Researcher: The target is a bacterial ferritin-like diiron domain-containing protein.

Target sequence: MDFMQSETRINLARAFAGESQARNRYTIYADIARKEGQEYLARIFQETADNEKVHGEEFLEMIQKHAPAPQENIHIDAGYPFPLGSTAQNLAFAAAGELEEFTTAYPAFAELAKREGFQDVARLFEQIATIEGLHHNVFQQAHSQLTGGTLYQKPQPIVWRCLNCGYSYVAEKPYAKCPVCQKDQGWAEGDIDNKQLPSKQQKKEQNA

Starting minibinder: NYEDDYQKVLEILDESEDAEEAFRRLLDYFNDDYSKTTFFAGYVMFYFGLPDWDEVYDLADEVYENR

The predicted pose of the binder on its target:
Amino acid sequence: MDFMQSETRINLARAFAGESQARNRYTIYADIARKEGQEYLARIFQETADNEKVHGEEFLEMIQKHAPAPQENIHIDAGYPFPLGSTAQNLAFAAAGELEEFTTAYPAFAELAKREGFQDVARLFEQIATIEGLHHNVFQQAHSQLTGGTLYQKPQPIVWRCLNCGYSYVAEKPYAKCPVCQKDQGWAEGDIDNKQLPSKQQKKEQNA
Amino acid sequence: NYEDDYQKVLEILDESEDAEEAFRRLLDYFNDDYSKTTFFAGYVMFYFGLPDWDEVYDLADEVYENR
Repeated sequence: MDFMQSETRINLARAFAGESQARNRYTIYADIARKEGQEYLARIFQETADNEKVHGEEFLEMIQKHAPAPQENIHIDAGYPFPLGSTAQNLAFAAAGELEEFTTAYPAFAELAKREGFQDVARLFEQIATIEGLHHNVFQQAHSQLTGGTLYQKPQPIVWRCLNCGYSYVAEKPYAKCPVCQKDQGWAEGDIDNKQLPSKQQKKEQNA
Repeated sequence: NYEDDYQKVLEILDESEDAEEAFRRLLDYFNDDYSKTTFFAGYVMFYFGLPDWDEVYDLADEVYENR
């Protein structure tokens, strides 16, 4: 199919806009978390926002790969989320948005790209959707820990690291203030896992 | 909407010994739908520690072609 006549061209633009919108929302959510004294959670929002910037760049580059010069504006019609609240609410909003992208929006875009004959675009949607599943898991963990009272109170000791000065220690609960740099408890990096999808090795270690 | 499918995919990965078996089971679950099966190629890649995207898609292609 000709790319200029494809719905895949429109979906790439929709995805660029959606990633850009999410990047800005998560930067705003990071600012709210900081105002609430939640620096660790603010950094989670900001790191995810930085990932969304890169996703947007990849969709934009994919448009350049397939579209002839000179480029024209791409007209889209789409709905995007605009919720805003406390950090606990924003974590839930972010988790739901990432889940929707991973389970609904990007699967549909990948499916259509395959039907229209753009396998490279379909693979990009699949690859980025895998990362959005990780983002969902991160926000869901953070939301559950914050609302469940386990963000800074653990059943077993964990390693805490001060995000300001790097002081590291083992405890069930971080200090109310870092004993070195005096930053408040919200600067303590906890145990939210932002590094892994499920793996066979991880399952083996859990069962050992 | 893959929300329910995601949980089944995780179960299939846990029950499979390697990526080849995982793709066979995913194809069974998705009724030989290659597109739906390969949507989860990243999860197969990470679960079994495959080296790169080209190799995981090539494996999915090979498994599908032998159906």

Modeller: All the structures and binding outcomes here come from computation, and none from measurement.

Researcher: What happens with alanine in place of the binder's Phe48 and methionine in place of Tyr57?

Modeller: Predicted binding is greatly reduced, and the model cannot place the binder reliably. Phe48, in helix 3, lay against the target's Lys200, while Tyr57, in helix 4, rested on Arg123 and hydrogen-bonded to Glu126. Alanine offers little surface and methionine has no hydroxyl, so either could be responsible.

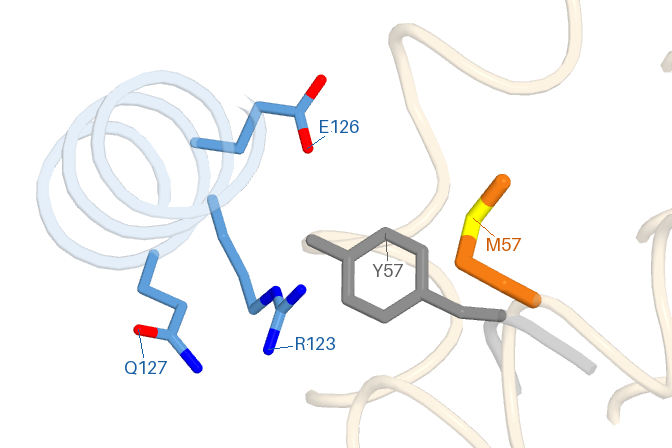
Methionine in place of Tyr57 near Arg123 and Glu126, with the old side chain gray, the new one orange and target residues blue. The close-ups each come from a single predicted structure, whose polar contacts are dashed; the text counts only contacts that most of the models share.

Researcher: And leucine in place of Gln7, with isoleucine in place of Phe46?

Modeller: Predicted affinity is higher, so this becomes the working design. In helix 3, Phe46 met the target's Thr130 and Leu197, whereas isoleucine meets Leu134, a plausible hydrophobic match. Position 7, in helix 1, has no consistent contact either way. The binder's Leu10 gains Leu197, while Glu3 and Thr38 lose contacts. Neither replacement can be credited alone.

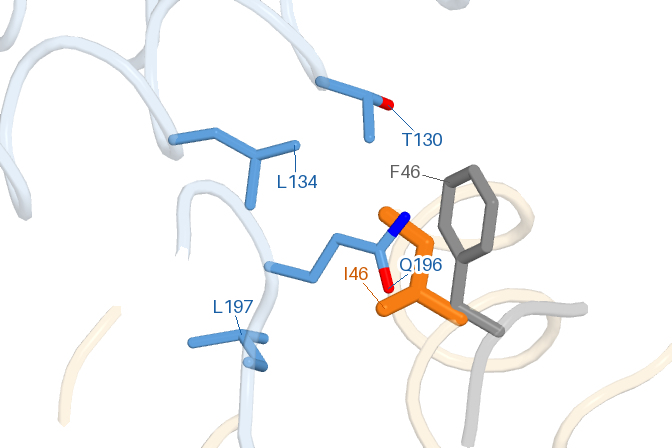
Isoleucine in place of Phe46, with the target's Thr130, Leu134 and Leu197.

Researcher: What about phenylalanine in place of Tyr6 and glutamine in place of Ile46?

Modeller: That variant is far less likely to bind, by the model, and its position is unresolved. Tyr6, in helix 1, sat against the target's Leu99 and Phe102 and hydrogen-bonded to Asn137. Phenylalanine cannot make that bond, and polar glutamine probably suits the target's Leu134 poorly.

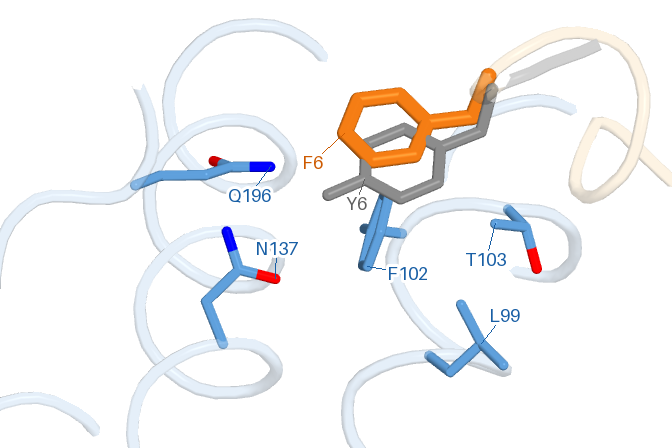
Phenylalanine in place of Tyr6, near the target's Leu99, Phe102 and Asn137.

Researcher: Leucine in place of Asn1, and isoleucine in place of Tyr6?

Modeller: The pair is predicted to be very harmful, leaving no dependable complex. Asn1, in the opening loop, only grazed the target's Thr103 and Thr104. Tyr6 did more, so losing its ring and hydroxyl is the likelier cause.

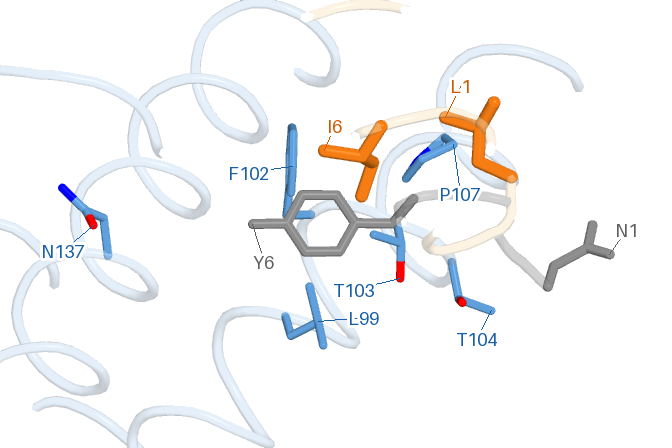
Isoleucine in place of Tyr6 and leucine in place of Asn1, with the target's Leu99, Phe102, Thr103 and Thr104.

Researcher: How about glycine in place of Asn1 and isoleucine in place of Tyr43?

Modeller: This is computed to be unfavorable. Glycine brushes the same threonines. In helix 3, isoleucine keeps the target's Phe102 and Leu197 but loses Thr130, perhaps for lack of reach. The binder's Ser35 gains contact with Lys114, apparently too little to compensate.

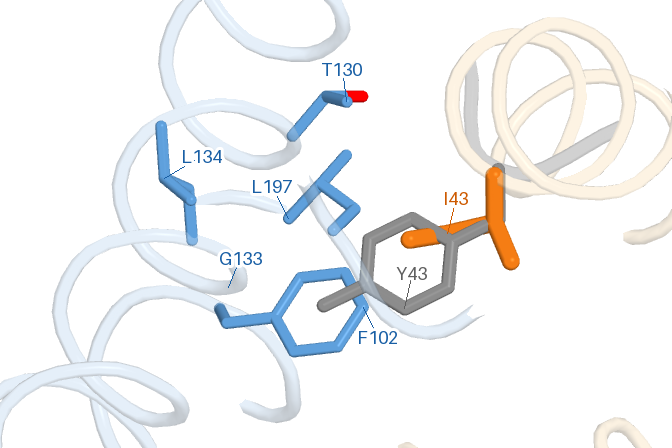
Isoleucine in place of Tyr43, among the target's Phe102, Thr130 and Leu197.

Researcher: Tryptophan in place of Asp14, with aspartate in place of Ser35?

Modeller: Predicted binding is improved, and both enter the working design. In helix 1, Asp14 had a salt bridge with the target's Lys203 and a backbone hydrogen bond to Lys200. Tryptophan instead lies against Lys203, whose long hydrocarbon stem can suit a ring. In helix 3, aspartate turns serine's hydrogen bond with the target's Lys114 into a salt bridge. Either could supply the gain.

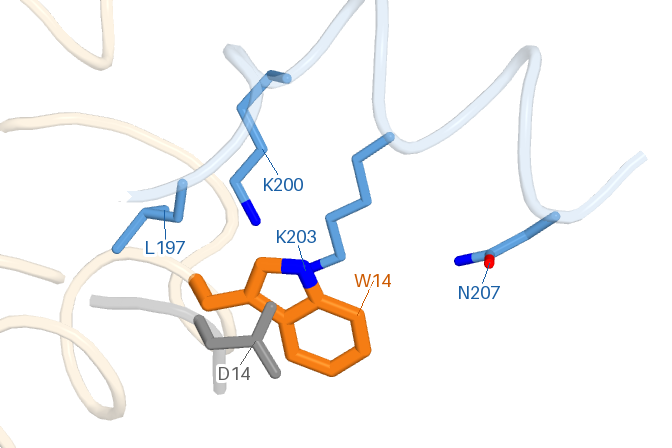
Tryptophan in place of Asp14, near the target's Lys200 and Lys203.

Researcher: What of serine in place of Thr38 and histidine in place of Trp53?

Modeller: Predicted affinity is much lower, with no settled binding position. Thr38, in helix 3, had no regular partner, but Trp53, in helix 4, rested on the target's Gln127. Histidine's smaller, more polar ring may cover that spot inadequately.

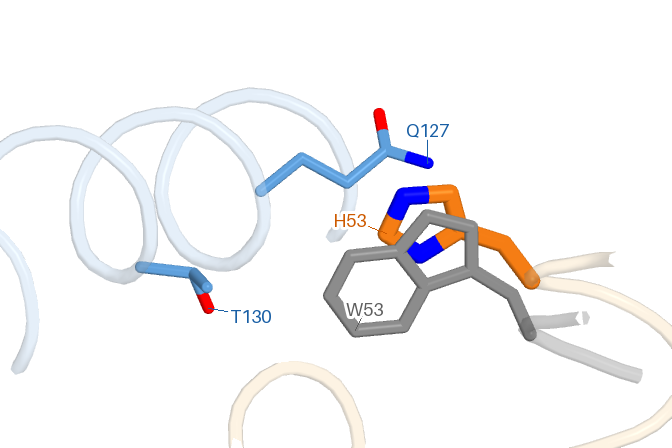
Histidine in place of Trp53, with the target's Gln127 and Thr130.

Researcher: Suppose histidine in place of Trp53 comes with asparagine in place of Asp35?

Modeller: That is computed to be strongly unfavorable. Histidine still meets the target's Gln127, but neutral asparagine gives up the salt bridge and hardly reaches Lys114. Both the lost charge and the smaller ring may contribute.

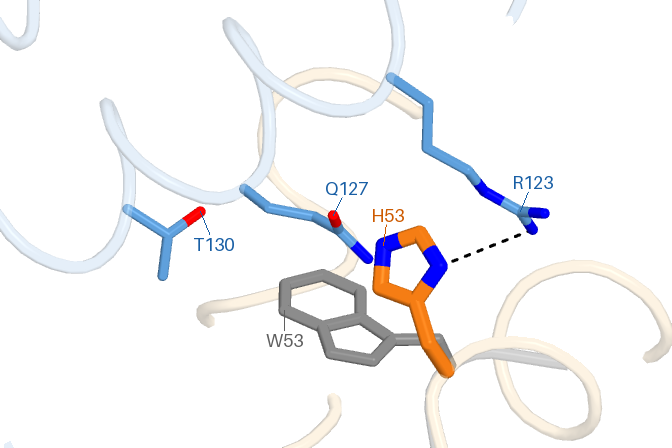
Histidine in place of Trp53, near the target's Arg123, Gln127 and Thr130.

Researcher: Alanine in place of Glu3, and arginine in place of Trp14?

Modeller: By the model, binding is much less likely. Loop position 3 skims the target's Thr103 either way. Arginine loses tryptophan's contact with Lys203 and just brushes Lys200, possibly repelled by these lysines. The binder's Tyr47 gains a backbone hydrogen bond with Lys200, without rescuing the variant.

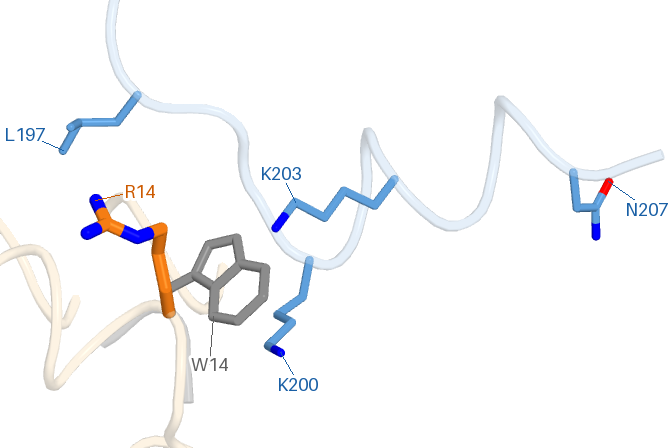
Arginine in place of Trp14, near the target's Lys200 and Lys203.

Researcher: And asparagine in place of Asp35, with phenylalanine in place of Tyr43?

Modeller: Predicted binding is reduced. Phenylalanine keeps the target's Phe102 and Thr130 and adds Leu197, though the binder's Tyr6 loses Thr103. Asparagine holds the target's Lys114 by only a hydrogen bond. Both Asn35 variants fare worse, suggesting that the charge matters, although neither isolates it.

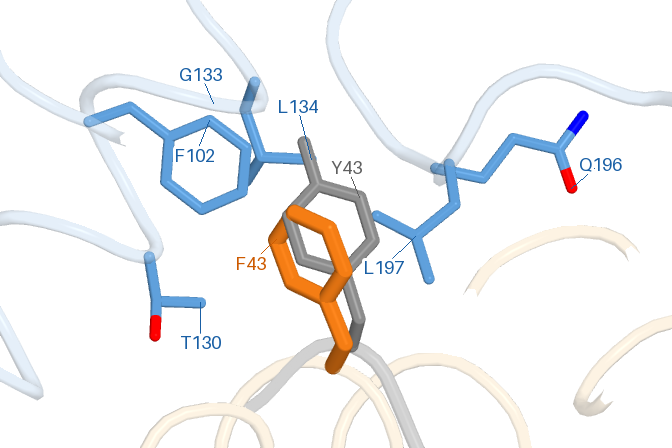
Phenylalanine in place of Tyr43, among the target's Phe102, Thr130 and Leu197.

Researcher: What about lysine in place of Glu3, with histidine in place of Trp53?

Modeller: The model makes this far less likely to bind and finds no trustworthy arrangement. Glu3 had only marginal contact with the target's Thr103. Histidine has now accompanied three different replacements into a large decline, which points toward the loss of tryptophan against Gln127.

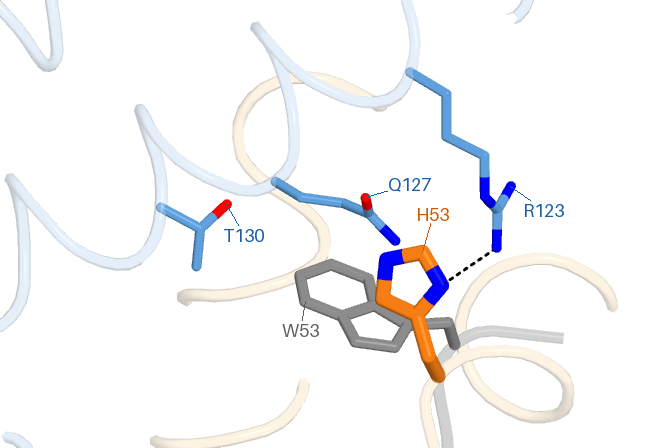
Histidine in place of Trp53, beside the target's Arg123, Gln127 and Thr130.

Researcher: Aspartate in place of Trp14, and asparagine in place of Asp33?

Modeller: Predicted affinity falls sharply, and the binder's placement is uncertain. The ring against the target's Lys203 is gone, while Asp33, in a loop, had no lasting contact. Earlier working designs managed with Asp14, so the contacts don't explain a drop this large.

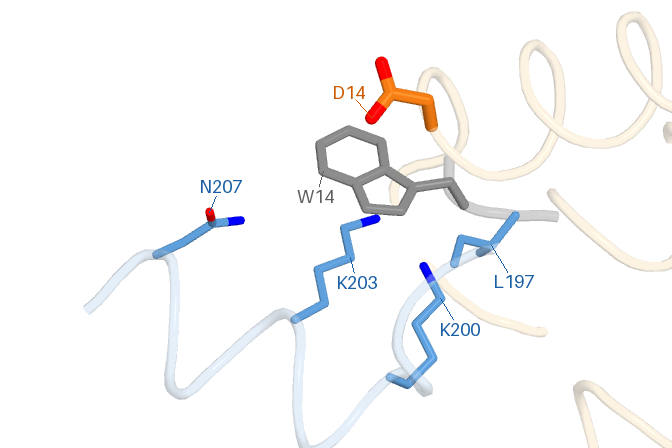
Aspartate in place of Trp14 near the target's Lys200 and Lys203, with the variant laid onto the earlier design's pose.

Researcher: Methionine in place of Tyr2, and alanine in place of Gly42?

Modeller: These are predicted to be very harmful, and no clear complex emerges. Tyr2, in the opening loop, lay against the target's Thr103 and Pro107, with a backbone hydrogen bond to Thr103. Flexible methionine may sit on proline less well than a ring does. Gly42, in helix 3, grazed the target's Thr130, where an added methyl might crowd.

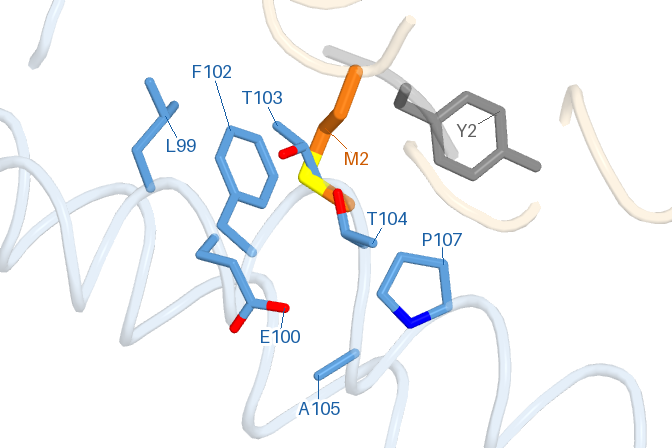
Methionine in place of Tyr2 near the target's Thr103 and Pro107, with the variant overlaid on the earlier design's pose.

Researcher: How does lysine in place of Glu3 fare with phenylalanine in place of Leu27?

Modeller: The combination is computed to be favorable and is carried into the working design. Where glutamate merely brushed the target's Thr103, lysine forms a salt bridge with Glu100. Position 27, in helix 2, has no consistent target contact before or after. The bridge plausibly helps, though its share isn't isolated, and Lys3's earlier poor result now points further toward His53.

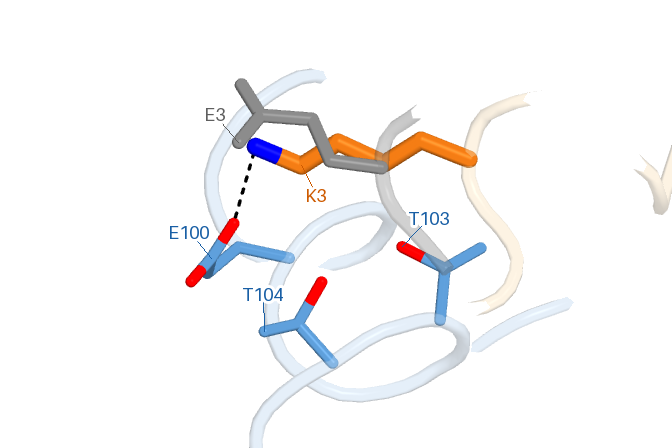
Lysine in place of Glu3, with the target's Glu100 and Thr103.

Researcher: Arginine in place of Tyr2, with phenylalanine in place of Tyr6?

Modeller: Predicted binding is greatly reduced, with no reliable placement. Arginine removes the ring against the target's Thr103 and Pro107. Tyr6 here meets Leu99, Phe102 and Thr103, contacts that phenylalanine could in principle keep, so they don't show whether it shares the blame.

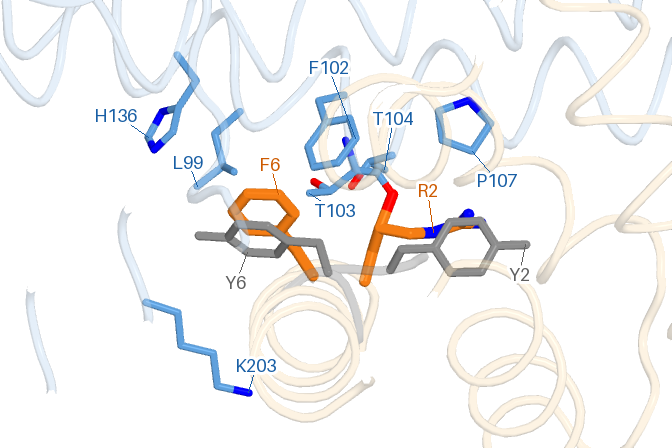
Phenylalanine in place of Tyr6 and arginine in place of Tyr2, near the target's Leu99, Phe102, Thr103 and Pro107.

Researcher: Methionine in place of Leu13, and proline in place of Tyr43?

Modeller: Predicted affinity is far lower, and the complex is unresolved. Leu13, in helix 1, scarcely reached the target's Leu197, whereas Tyr43 spanned Phe102, Thr130 and Leu197. Proline removes that ring and lacks the backbone hydrogen that a helix needs, so it may also distort helix 3.

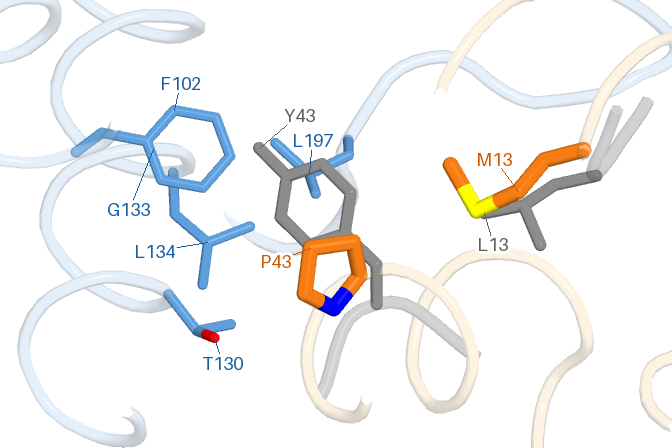
Proline in place of Tyr43 and methionine in place of Leu13, with the target's Phe102, Thr130 and Leu197.

Researcher: And serine in place of Thr38 with histidine in place of Trp53, on the present working design?

Modeller: Again the pair is computed to be strongly unfavorable, and the binder has no dependable position. Thr38 still lacks a regular partner, so losing tryptophan against the target's Gln127 remains the likelier explanation.

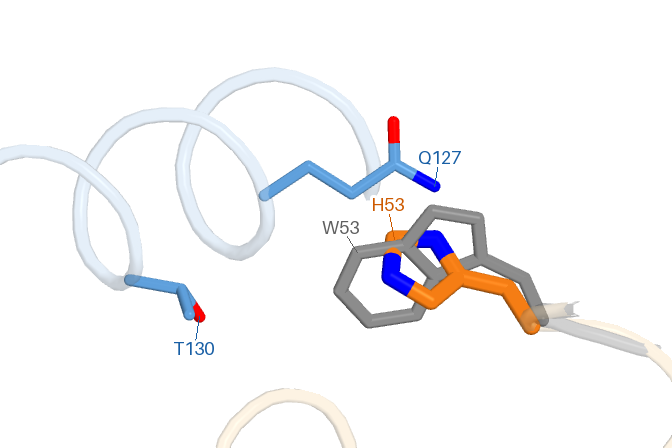
Histidine in place of Trp53 near the target's Gln127 and Thr130, with the variant laid onto the earlier design's pose.

Researcher: Which design is best overall?

Modeller: The one carrying Lys3, Leu7, Trp14, Phe27, Asp35 and Ile46. It is far more likely to bind than the starting design, by the model, and its interface is confidently predicted.

Its sequence: NYKDDYLKVLEILWESEDAEEAFRRLFDYFNDDYDKTTFFAGYVMIYFGLPDWDEVYDLADEVYENR

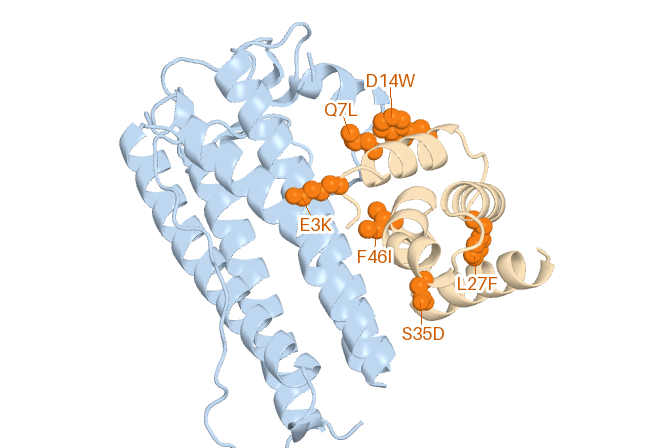
The whole final complex, with the target pale blue, the binder pale orange and side chains that differ from the start as orange spheres.

Researcher: What does this target want from a binder?

Modeller: The predictions favor an aromatic center: the binder's Tyr2, Tyr6, Phe39, Phe40 and Tyr43 over the target's Leu99, Phe102, Thr103, Pro107 and Thr130. Beside it, the binder's aliphatic Leu10 and Ile46 meet Leu197, with Ile46 also on Leu134. Large rings suit the flanks, with the binder's Trp14 against Lys200 and Lys203, Trp53 against Gln127, and Tyr57 hydrogen-bonding to Arg123 and Glu126. Complementary charges pair the binder's Lys3 with Glu100 and its Asp35 with Lys114.

They argue against replacing the tyrosines, shrinking either tryptophan, neutralizing Asp35, making position 46 polar, or putting proline in helix 3. Because replacements always came in pairs, each individual preference remains an inference.